A nanobody against the biopolymer transporter ExbD

The target is ExbD from Gammaproteobacteria, an inner-membrane component of the Ton system, which energizes nutrient uptake across the outer membrane. The site combines a strand surface with loops that include both ends of the chain. The binder is a 117-residue nanobody, numbered sequentially along its chain and not by an antibody scheme. All structures and outcomes here are computed, and none has been measured.

Target sequence: MTSSFVRESGVEVNRPTAAHAVSQKQAGIFVAITAANDIYIDKRQVDVERVQATLEHLLLDQPDASLVIQADEHAFNGTVVKVMDAAKGAGVKNIALAAEKP

Starting nanobody: QVQLVESGGGLVQAGDSLRLSCAASGRSLRFYDLGWFRQAPGKERERVASISAFGGSTDYADSVKGRFTISRDNAKRTLYLQMNTLKPEDTAVYYCAAEDRIGKDYWGQGTQVTVSS

Predicted complex (target, then binder):
Amino acid sequence: MTSSFVRESGVEVNRPTAAHAVSQKQAGIFVAITAANDIYIDKRQVDVERVQATLEHLLLDQPDASLVIQADEHAFNGTVVKVMDAAKGAGVKNIALAAEKP
Amino acid sequence: QVQLVESGGGLVQAGDSLRLSCAASGRSLRFYDLGWFRQAPGKERERVASISAFGGSTDYADSVKGRFTISRDNAKRTLYLQMNTLKPEDTAVYYCAAEDRIGKDYWGQGTQVTVSS
Repeated sequence: MTSSFVRESGVEVNRPTAAHAVSQKQAGIFVAITAANDIYIDKRQVDVERVQATLEHLLLDQPDASLVIQADEHAFNGTVVKVMDAAKGAGVKNIALAAEKP
Repeated sequence: QVQLVESGGGLVQAGDSLRLSCAASGRSLRFYDLGWFRQAPGKERERVASISAFGGSTDYADSVKGRFTISRDNAKRTLYLQMNTLKPEDTAVYYCAAEDRIGKDYWGQGTQVTVSS
């Protein structure tokens, strides 16, 4: 089965109002970190040393993208920090760590 | 693993509306890209609609644009497909699918939709 569900295109940061907040231009990138500390970006495994370059490339298409890191509860804190550092180095302006397990 | 169960299929007449539901168990749908697929007899399975985990961005096959609407309710762990102005060509088994952030796919068993003229 080839993956053709959706293209990652946007994340609305939680700002609900009576008028129902609508993401106008927000784009988002998921980074998953597994229990084995494997890193996935755009559903493909990425070596930790290549995370910054991968995110720089994605930001060319979506320069204001937010990043959501979904880390397994058993992932090493060091791996999470390395991904956060790489995202900052790539120029990601908003980084969120997801609380829920994968 | 997430488990998916479709419901809401049935026999309807052309021009009718129908809403399919897909209930998830085992995991929250929040971080899954979700989609509806269909397969008519003798044809390949085709994507009908998809909705991203991120922002809820949607995409539709040309044959259903303007008639079908995909939506999700993460609190109820449910994916929906609202099908309006049904045509006999929409007759198929409809499948709910989820893709996690590492690219693994999960499928429901399917629900039959039959549209008579």

At the start, the binder's Phe31, Ala53, Phe54 and Arg101 gather around target Phe30, while its Asp33 and Glu99 form salt bridges with target Lys43. Several binder residues, including framework Phe37, lie against target Phe5. Each mutant is compared with the parent, meaning the best design so far, and every swap is in the binder.

1. For predicted binding, Asp100→Asn in CDR3 is highly beneficial. The aspartate only grazes target Lys43, and the asparagine grazes both Lys43 and Pro102. The larger change lies elsewhere: the pose shifts, and binder Arg27 gains a salt bridge with target Glu100 and a hydrogen bond to the backbone of target Lys101. Removing a negative charge may let the binder settle better against the target's C-terminal end. This mutant becomes the parent.

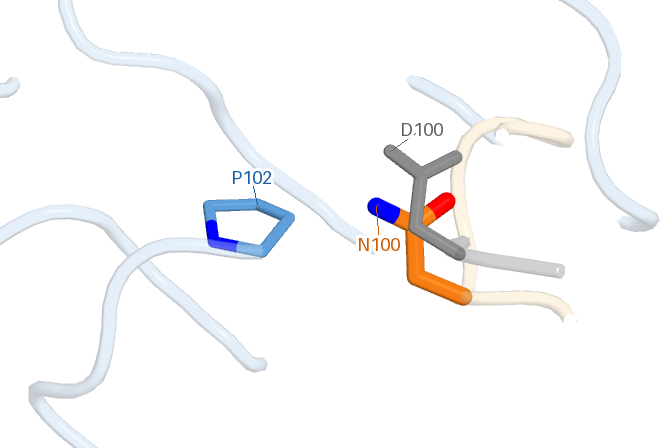
Asp100→Asn beside target Pro102, with the old side chain gray, the new one orange and the target blue, as in all the close-ups. Throughout, dashed lines are the polar contacts of just the one model drawn; the description keeps to bonds found in a majority of the models.

2. In terms of computed binding, Asp33→Asn/Phe54→Leu/Gly56→Ser is a long step backward, and the mutant has no reliable pose. In the parent, Asp33 of CDR1 rests on target Val6 and pairs with Lys43. In CDR2, Phe54 covers target Ala27, Gly28 and Phe30, while Gly56 makes no lasting contact. Losing the charge at 33 is a plausible cause, but this mutant cannot separate the swaps.

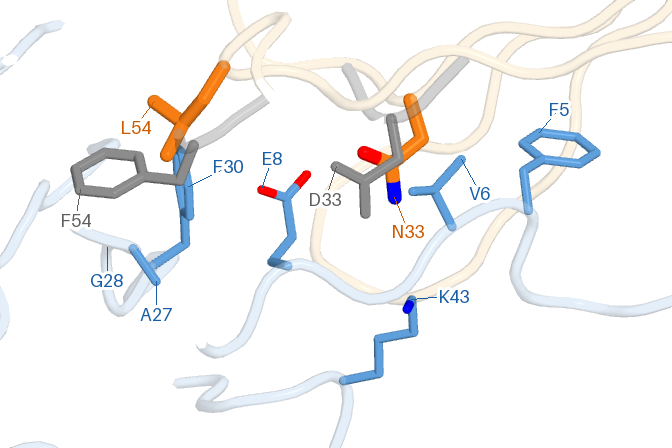
Phe54→Leu and Asp33→Asn with target Phe5, Val6, Ala27, Gly28, Phe30 and Lys43.

3. Predicted affinity after Ala53→Leu stands far below the parent's. The alanine's methyl group, in CDR2, sits against target Phe30, and with leucine no dependable complex emerges. A larger hydrophobic group might seem a good partner for an aromatic ring, but there is probably no room for it here.

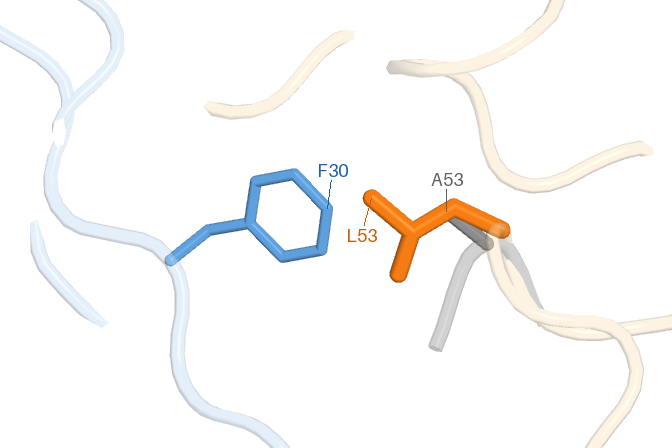
Ala53→Leu, overlaid on the parent's pose, beside target Phe30.

4. With Asp33→Thr in place, the modelled binder falls well short of the parent and cannot be placed with confidence. Threonine can hydrogen-bond and might still touch target Val6, but it has no charge to offer Lys43. This suggests that the salt bridge matters.

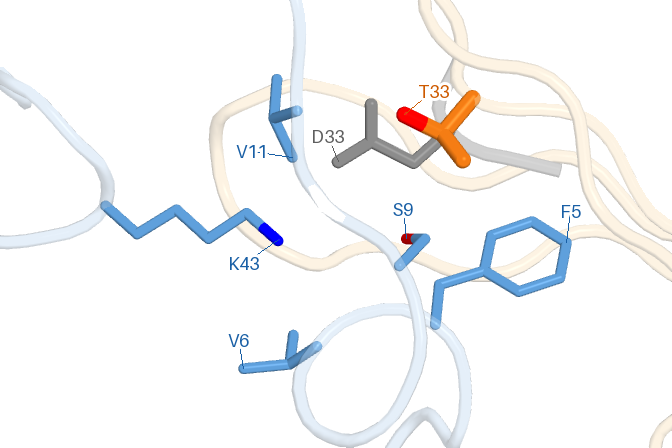
Asp33→Thr with target Phe5, Val6 and Lys43.

5. The Arg101→Leu swap badly hurts predicted binding. This CDR3 arginine lies on target Phe30 but also near Lys43, a like charge, so a neutral hydrophobic residue looks attractive on paper. Yet the mutant finds no settled pose. Arginine's long chain and flat, cationic tip can suit an aromatic ring, which may outweigh the repulsion.

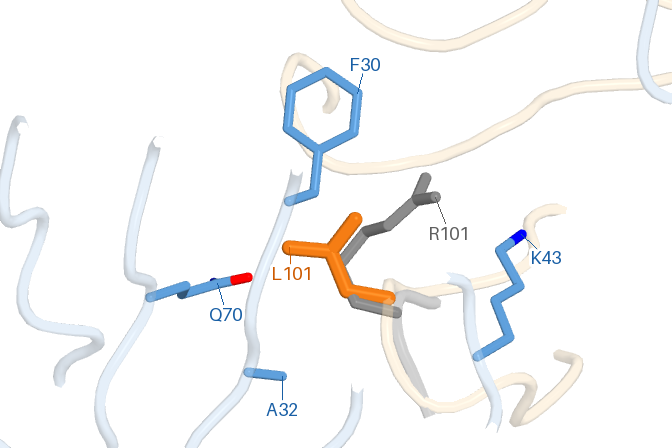
Arg101→Leu with target Phe30, Ala32, Lys43 and Gln70.

6. The Phe54→Thr mutant, set against the parent, is predicted to be a stronger binder. The phenylalanine spans target Ala27, Gly28 and Phe30, whereas threonine keeps only Phe30. Elsewhere, binder Asp105 comes to rest on target Phe5. A smaller footprint does not itself explain a gain, though shedding bulk beside the target's loop may let the rest of the interface seat better. This mutant is the new parent.

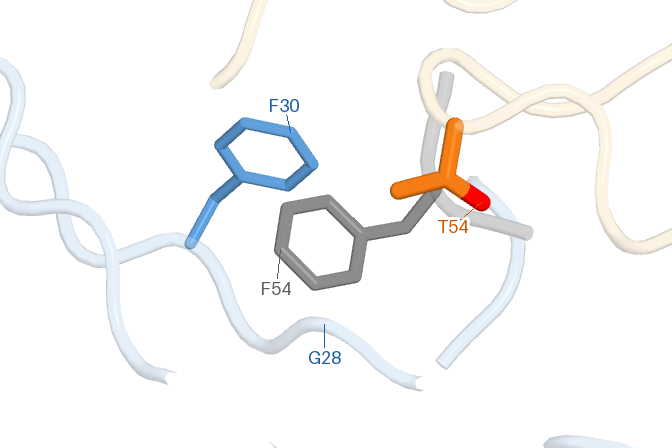
Phe54→Thr with target Gly28 and Phe30, the old binder overlaid on the new pose.

7. For computed binding, Arg30→Tyr in CDR1 is roughly neutral. The arginine only brushes target Phe30, Val68 and Ala98. The tyrosine lies against target Arg15, Pro16 and Phe30, and the pose shifts. These fuller contacts bring no evident advantage, so the parent stays.

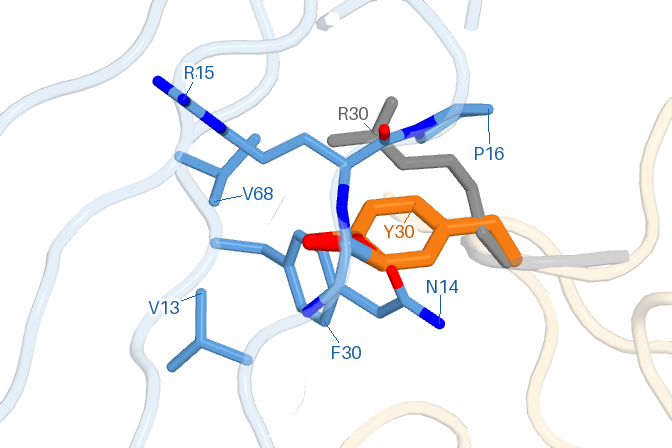
Arg30→Tyr with target Arg15, Pro16, Phe30 and Val68, the old binder overlaid on the new pose.

8. In terms of predicted binding, Asp33→Gln is a major setback, leaving no trustworthy pose. Glutamine is polar and longer than aspartate, but it cannot reproduce the ion pair with target Lys43. As with threonine, hydrogen-bonding capacity seems a poor substitute for charge.

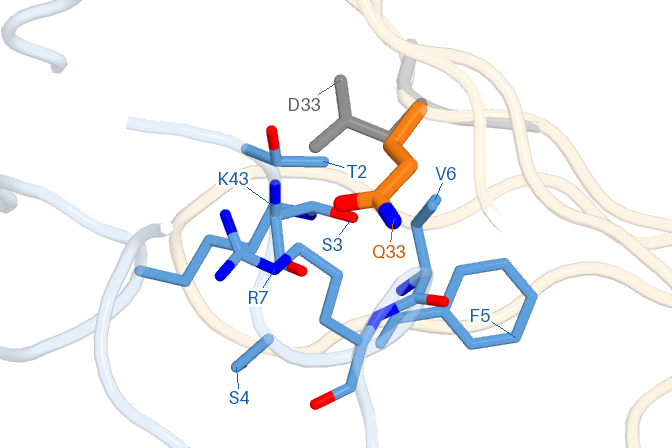
Asp33→Gln, overlaid on the parent's pose, with target Phe5, Val6 and Lys43.

9. Expected affinity after Arg101→Val is much lower than the parent's. Valine keeps contact with target Phe30, adds Ala32 and Pro102, and removes the like charge near Lys43. Those contacts do not account for the loss. Together with the leucine mutant, this suggests that arginine supplies something a plain aliphatic group cannot.

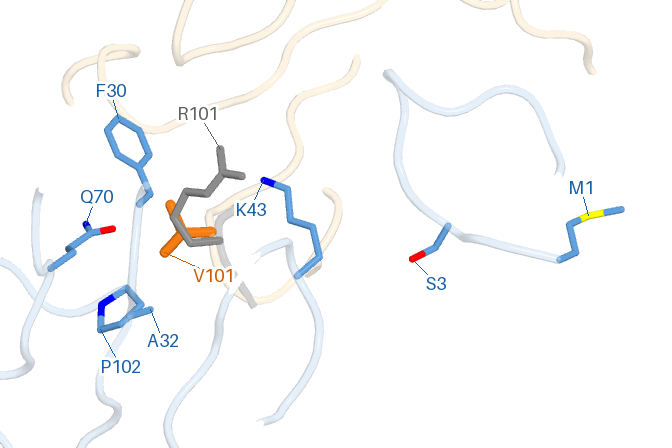
Arg101→Val with target Phe30, Ala32, Lys43 and Pro102.

10. With Leu34→Asn/Gly35→Tyr/Arg101→Ser in place, the binder is predicted to underperform the parent by a wide margin. Leu34 and Gly35 of CDR1 both skim target Phe5; after the swaps, Tyr35 leans on that ring and Asn34 has no steady partner. Ser101 trades the contact with target Phe30 for a hydrogen bond to Gln70. The pose moves, and binder Asp33 leaves target Val6. Position 34 usually faces a nanobody's core, so the fold may suffer too, but no single swap can be blamed.

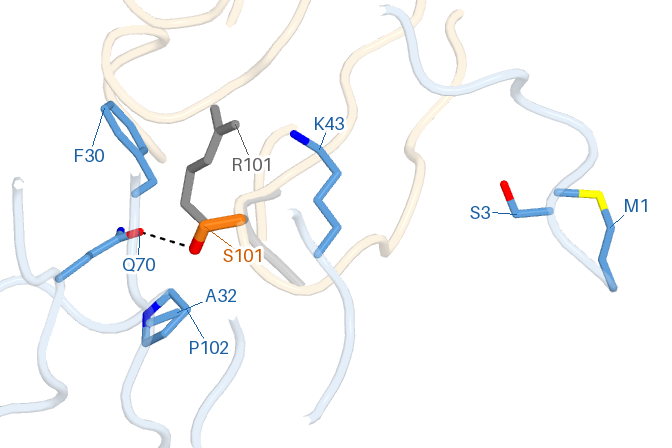
Arg101→Ser with target Phe30, Lys43 and Gln70.

11. The Arg30→Phe/Asn100→Tyr/Gly103→Tyr change sharply hurts modelled binding, and no convincing pose remains. All these positions are marginal in the parent: Arg30 brushes the patch around target Phe30, Asn100 skims Lys43 and Pro102, and Gly103 just reaches Lys43. Since an aromatic ring was tolerated at binder position 30, crowding or reshaping of CDR3 is the likelier problem, though the swaps are not isolated.

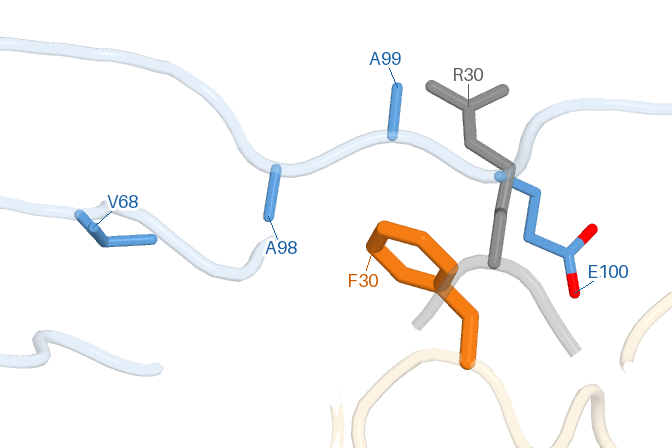
Arg30→Phe with target Val68, Ala98 and Glu100.

12. The Asp33→Asn mutant is computed to be a far weaker binder than the parent, with an uncertain placement on the target. Asparagine nearly matches aspartate in size and shape, making this the cleanest evidence that the negative charge facing target Lys43 is what counts. This swap alone could have accounted for the loss in mutant 2.

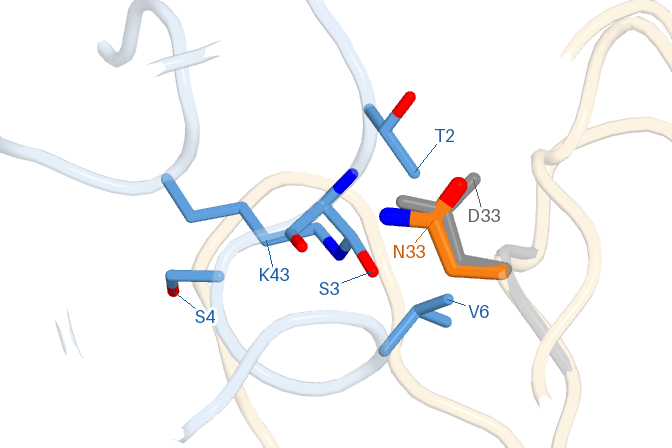
Asp33→Asn, overlaid on the parent's pose, with target Val6 and Lys43.

13. For predicted binding, Arg101→Phe is severely detrimental. Phenylalanine could in principle stack on target Phe30 without repelling Lys43, but the mutant has no reliable pose. Aromatic and aliphatic replacements fare alike, pointing to arginine's reach, charge or hydrogen bonding as the useful property.

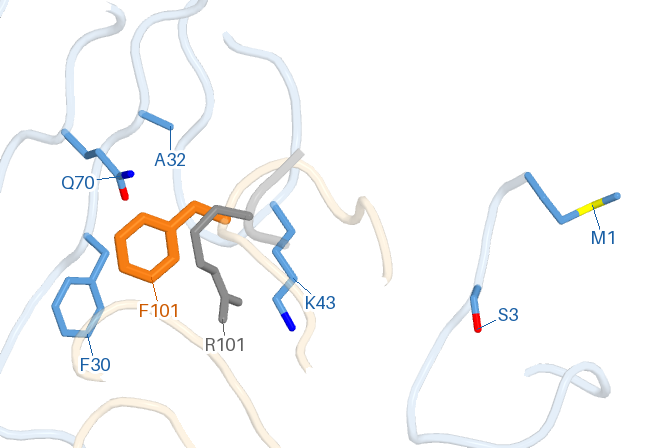
Arg101→Phe with target Phe30, Ala32, Lys43 and Gln70.

14. In terms of modelled binding, Arg30→Tyr/Ser57→Pro/Asp105→Gln is an improvement on the parent. Tyr30 sits on target Phe30, which the arginine only brushed. Pro57 in CDR2, like the serine, has no steady target contact, and Gln105 in CDR3 keeps the aspartate's contact with target Phe5. Elsewhere, binder Arg27 settles against target Glu100, Thr54 against Gly28 and Asp59 against Arg7, while binder Phe31 leaves target Ala98. Proline may stiffen CDR2, and a neutral amide may suit Phe5 better than a carboxylate. The tyrosine was neutral alone, so the gain presumably needs at least one of the other swaps. All three are carried forward.

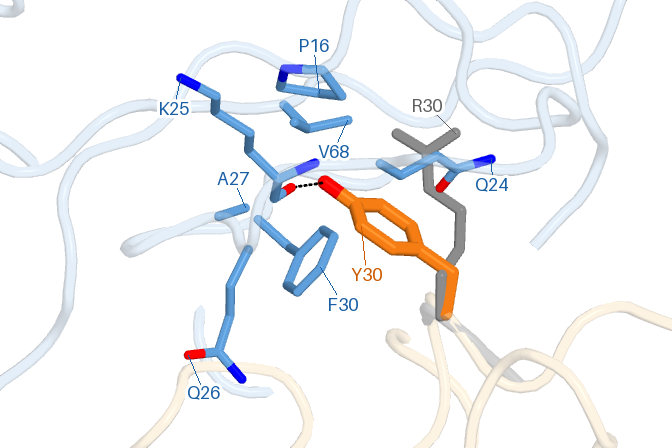
Arg30→Tyr with target Pro16, Gln26, Phe30 and Val68, the old binder overlaid on the new pose.

15. Predicted affinity after Thr54→Glu drops below the parent's. Glutamate still touches target Phe30 but gives up Gly28. Binder Phe31 regains target Ala98, and binder Asp59 loses its packing against target Arg7. A long, charged side chain with no cationic partner probably fits this spot less well than compact, neutral threonine.

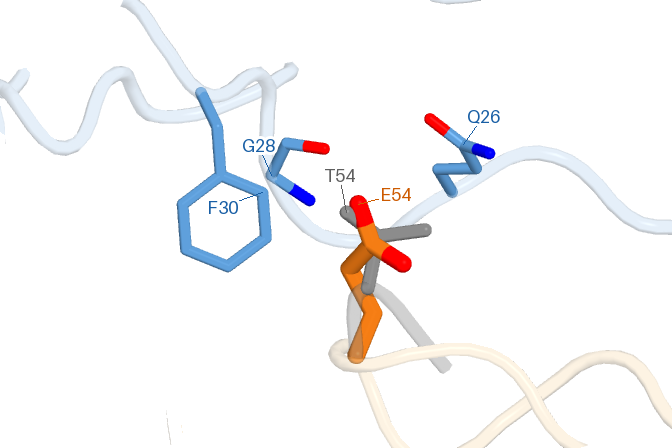
Thr54→Glu with target Gln26, Gly28 and Phe30, the old binder overlaid on the new pose.

16. With Ala53→Ile/Glu99→Asp/Ile102→Gln in place, the computed binder falls far behind the parent and has no well-defined pose. In the parent, Ala53 touches target Phe30 and makes a backbone hydrogen bond to Gln26. In CDR3, Glu99 lies on target Phe5 and pairs with Lys43, while Ile102 nestles against target Thr34, Tyr40 and Pro102. The swaps respectively add bulk, shorten a salt-bridging side chain and make a hydrophobic contact polar. Any could be costly, and the first echoes Ala53→Leu.

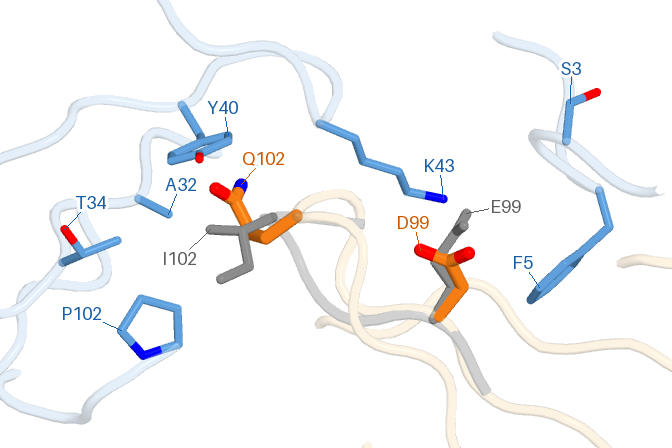
Ile102→Gln and Glu99→Asp, overlaid on the parent's pose, with target Phe5, Thr34, Tyr40, Lys43 and Pro102.

17. The Ser50→Asn swap in CDR2 is about neutral for predicted binding. Both residues contact target Phe5 and Val6, but asparagine lacks serine's hydrogen bond to the Phe5 backbone. Binder Arg47 loses its contact with target Phe5, and binder Asp59 its packing on target Arg7. Arg47 also no longer sits near the like charge of Arg7, which may offset those losses. The parent is kept.

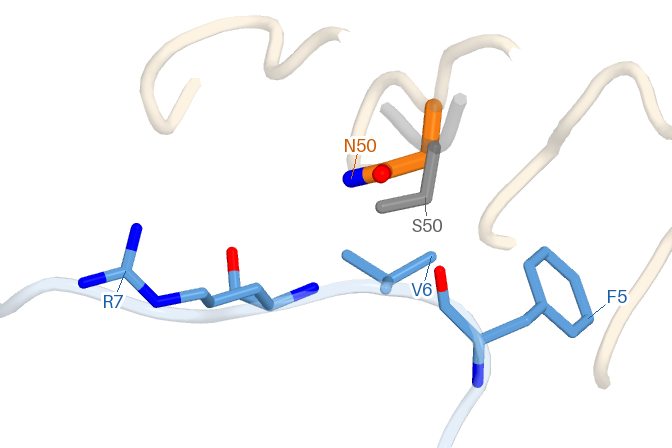
Ser50→Asn with target Phe5, Val6 and Arg7.

The best design overall is mutant 14, which carries Arg30→Tyr/Phe54→Thr/Ser57→Pro/Asp100→Asn/Asp105→Gln. Its modelled interface is confident, and it is predicted to bind far better than the starting nanobody.

Final nanobody: QVQLVESGGGLVQAGDSLRLSCAASGRSLYFYDLGWFRQAPGKERERVASISATGGPTDYADSVKGRFTISRDNAKRTLYLQMNTLKPEDTAVYYCAAENRIGKQYWGQGTQVTVSS

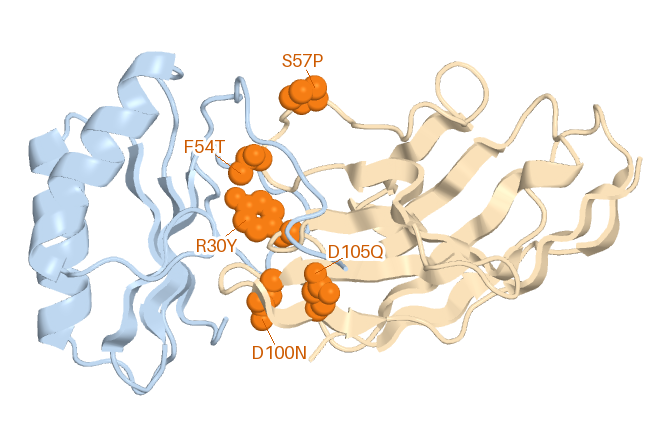
The final complex, with the target pale blue, the binder pale orange and the side chains that differ from the start shown as orange spheres.

The predictions favor a binder that meets target Lys43 with negative charge and fits closely around target Phe30. At Lys43, that means aspartate at binder position 33, where every neutral replacement tried does much worse, accompanied by Glu99. Around Phe30, they favor arginine at 101 despite the nearby lysine, a small residue at 53, and compact, neutral threonine at 54. Binder Phe31 and Tyr30 add aromatic contacts there, though the tyrosine gives no gain alone.

Toward the target's C-terminus, neutral asparagine is preferred to aspartate at binder position 100, with binder Arg27 reaching target Glu100 and Ile102 supplying a hydrophobic contact with target Tyr40. Near the N-terminus, binder Phe37, Arg47, Ser50 and Gln105 surround target Phe5, and position 50 also accepts asparagine. The changes to avoid are neutralizing 33, making 101 hydrophobic, enlarging 53 and putting glutamate at 54. Adding several bulky rings at the rim at once is also disfavored, since extra contact alone does not reliably improve predicted binding to this target.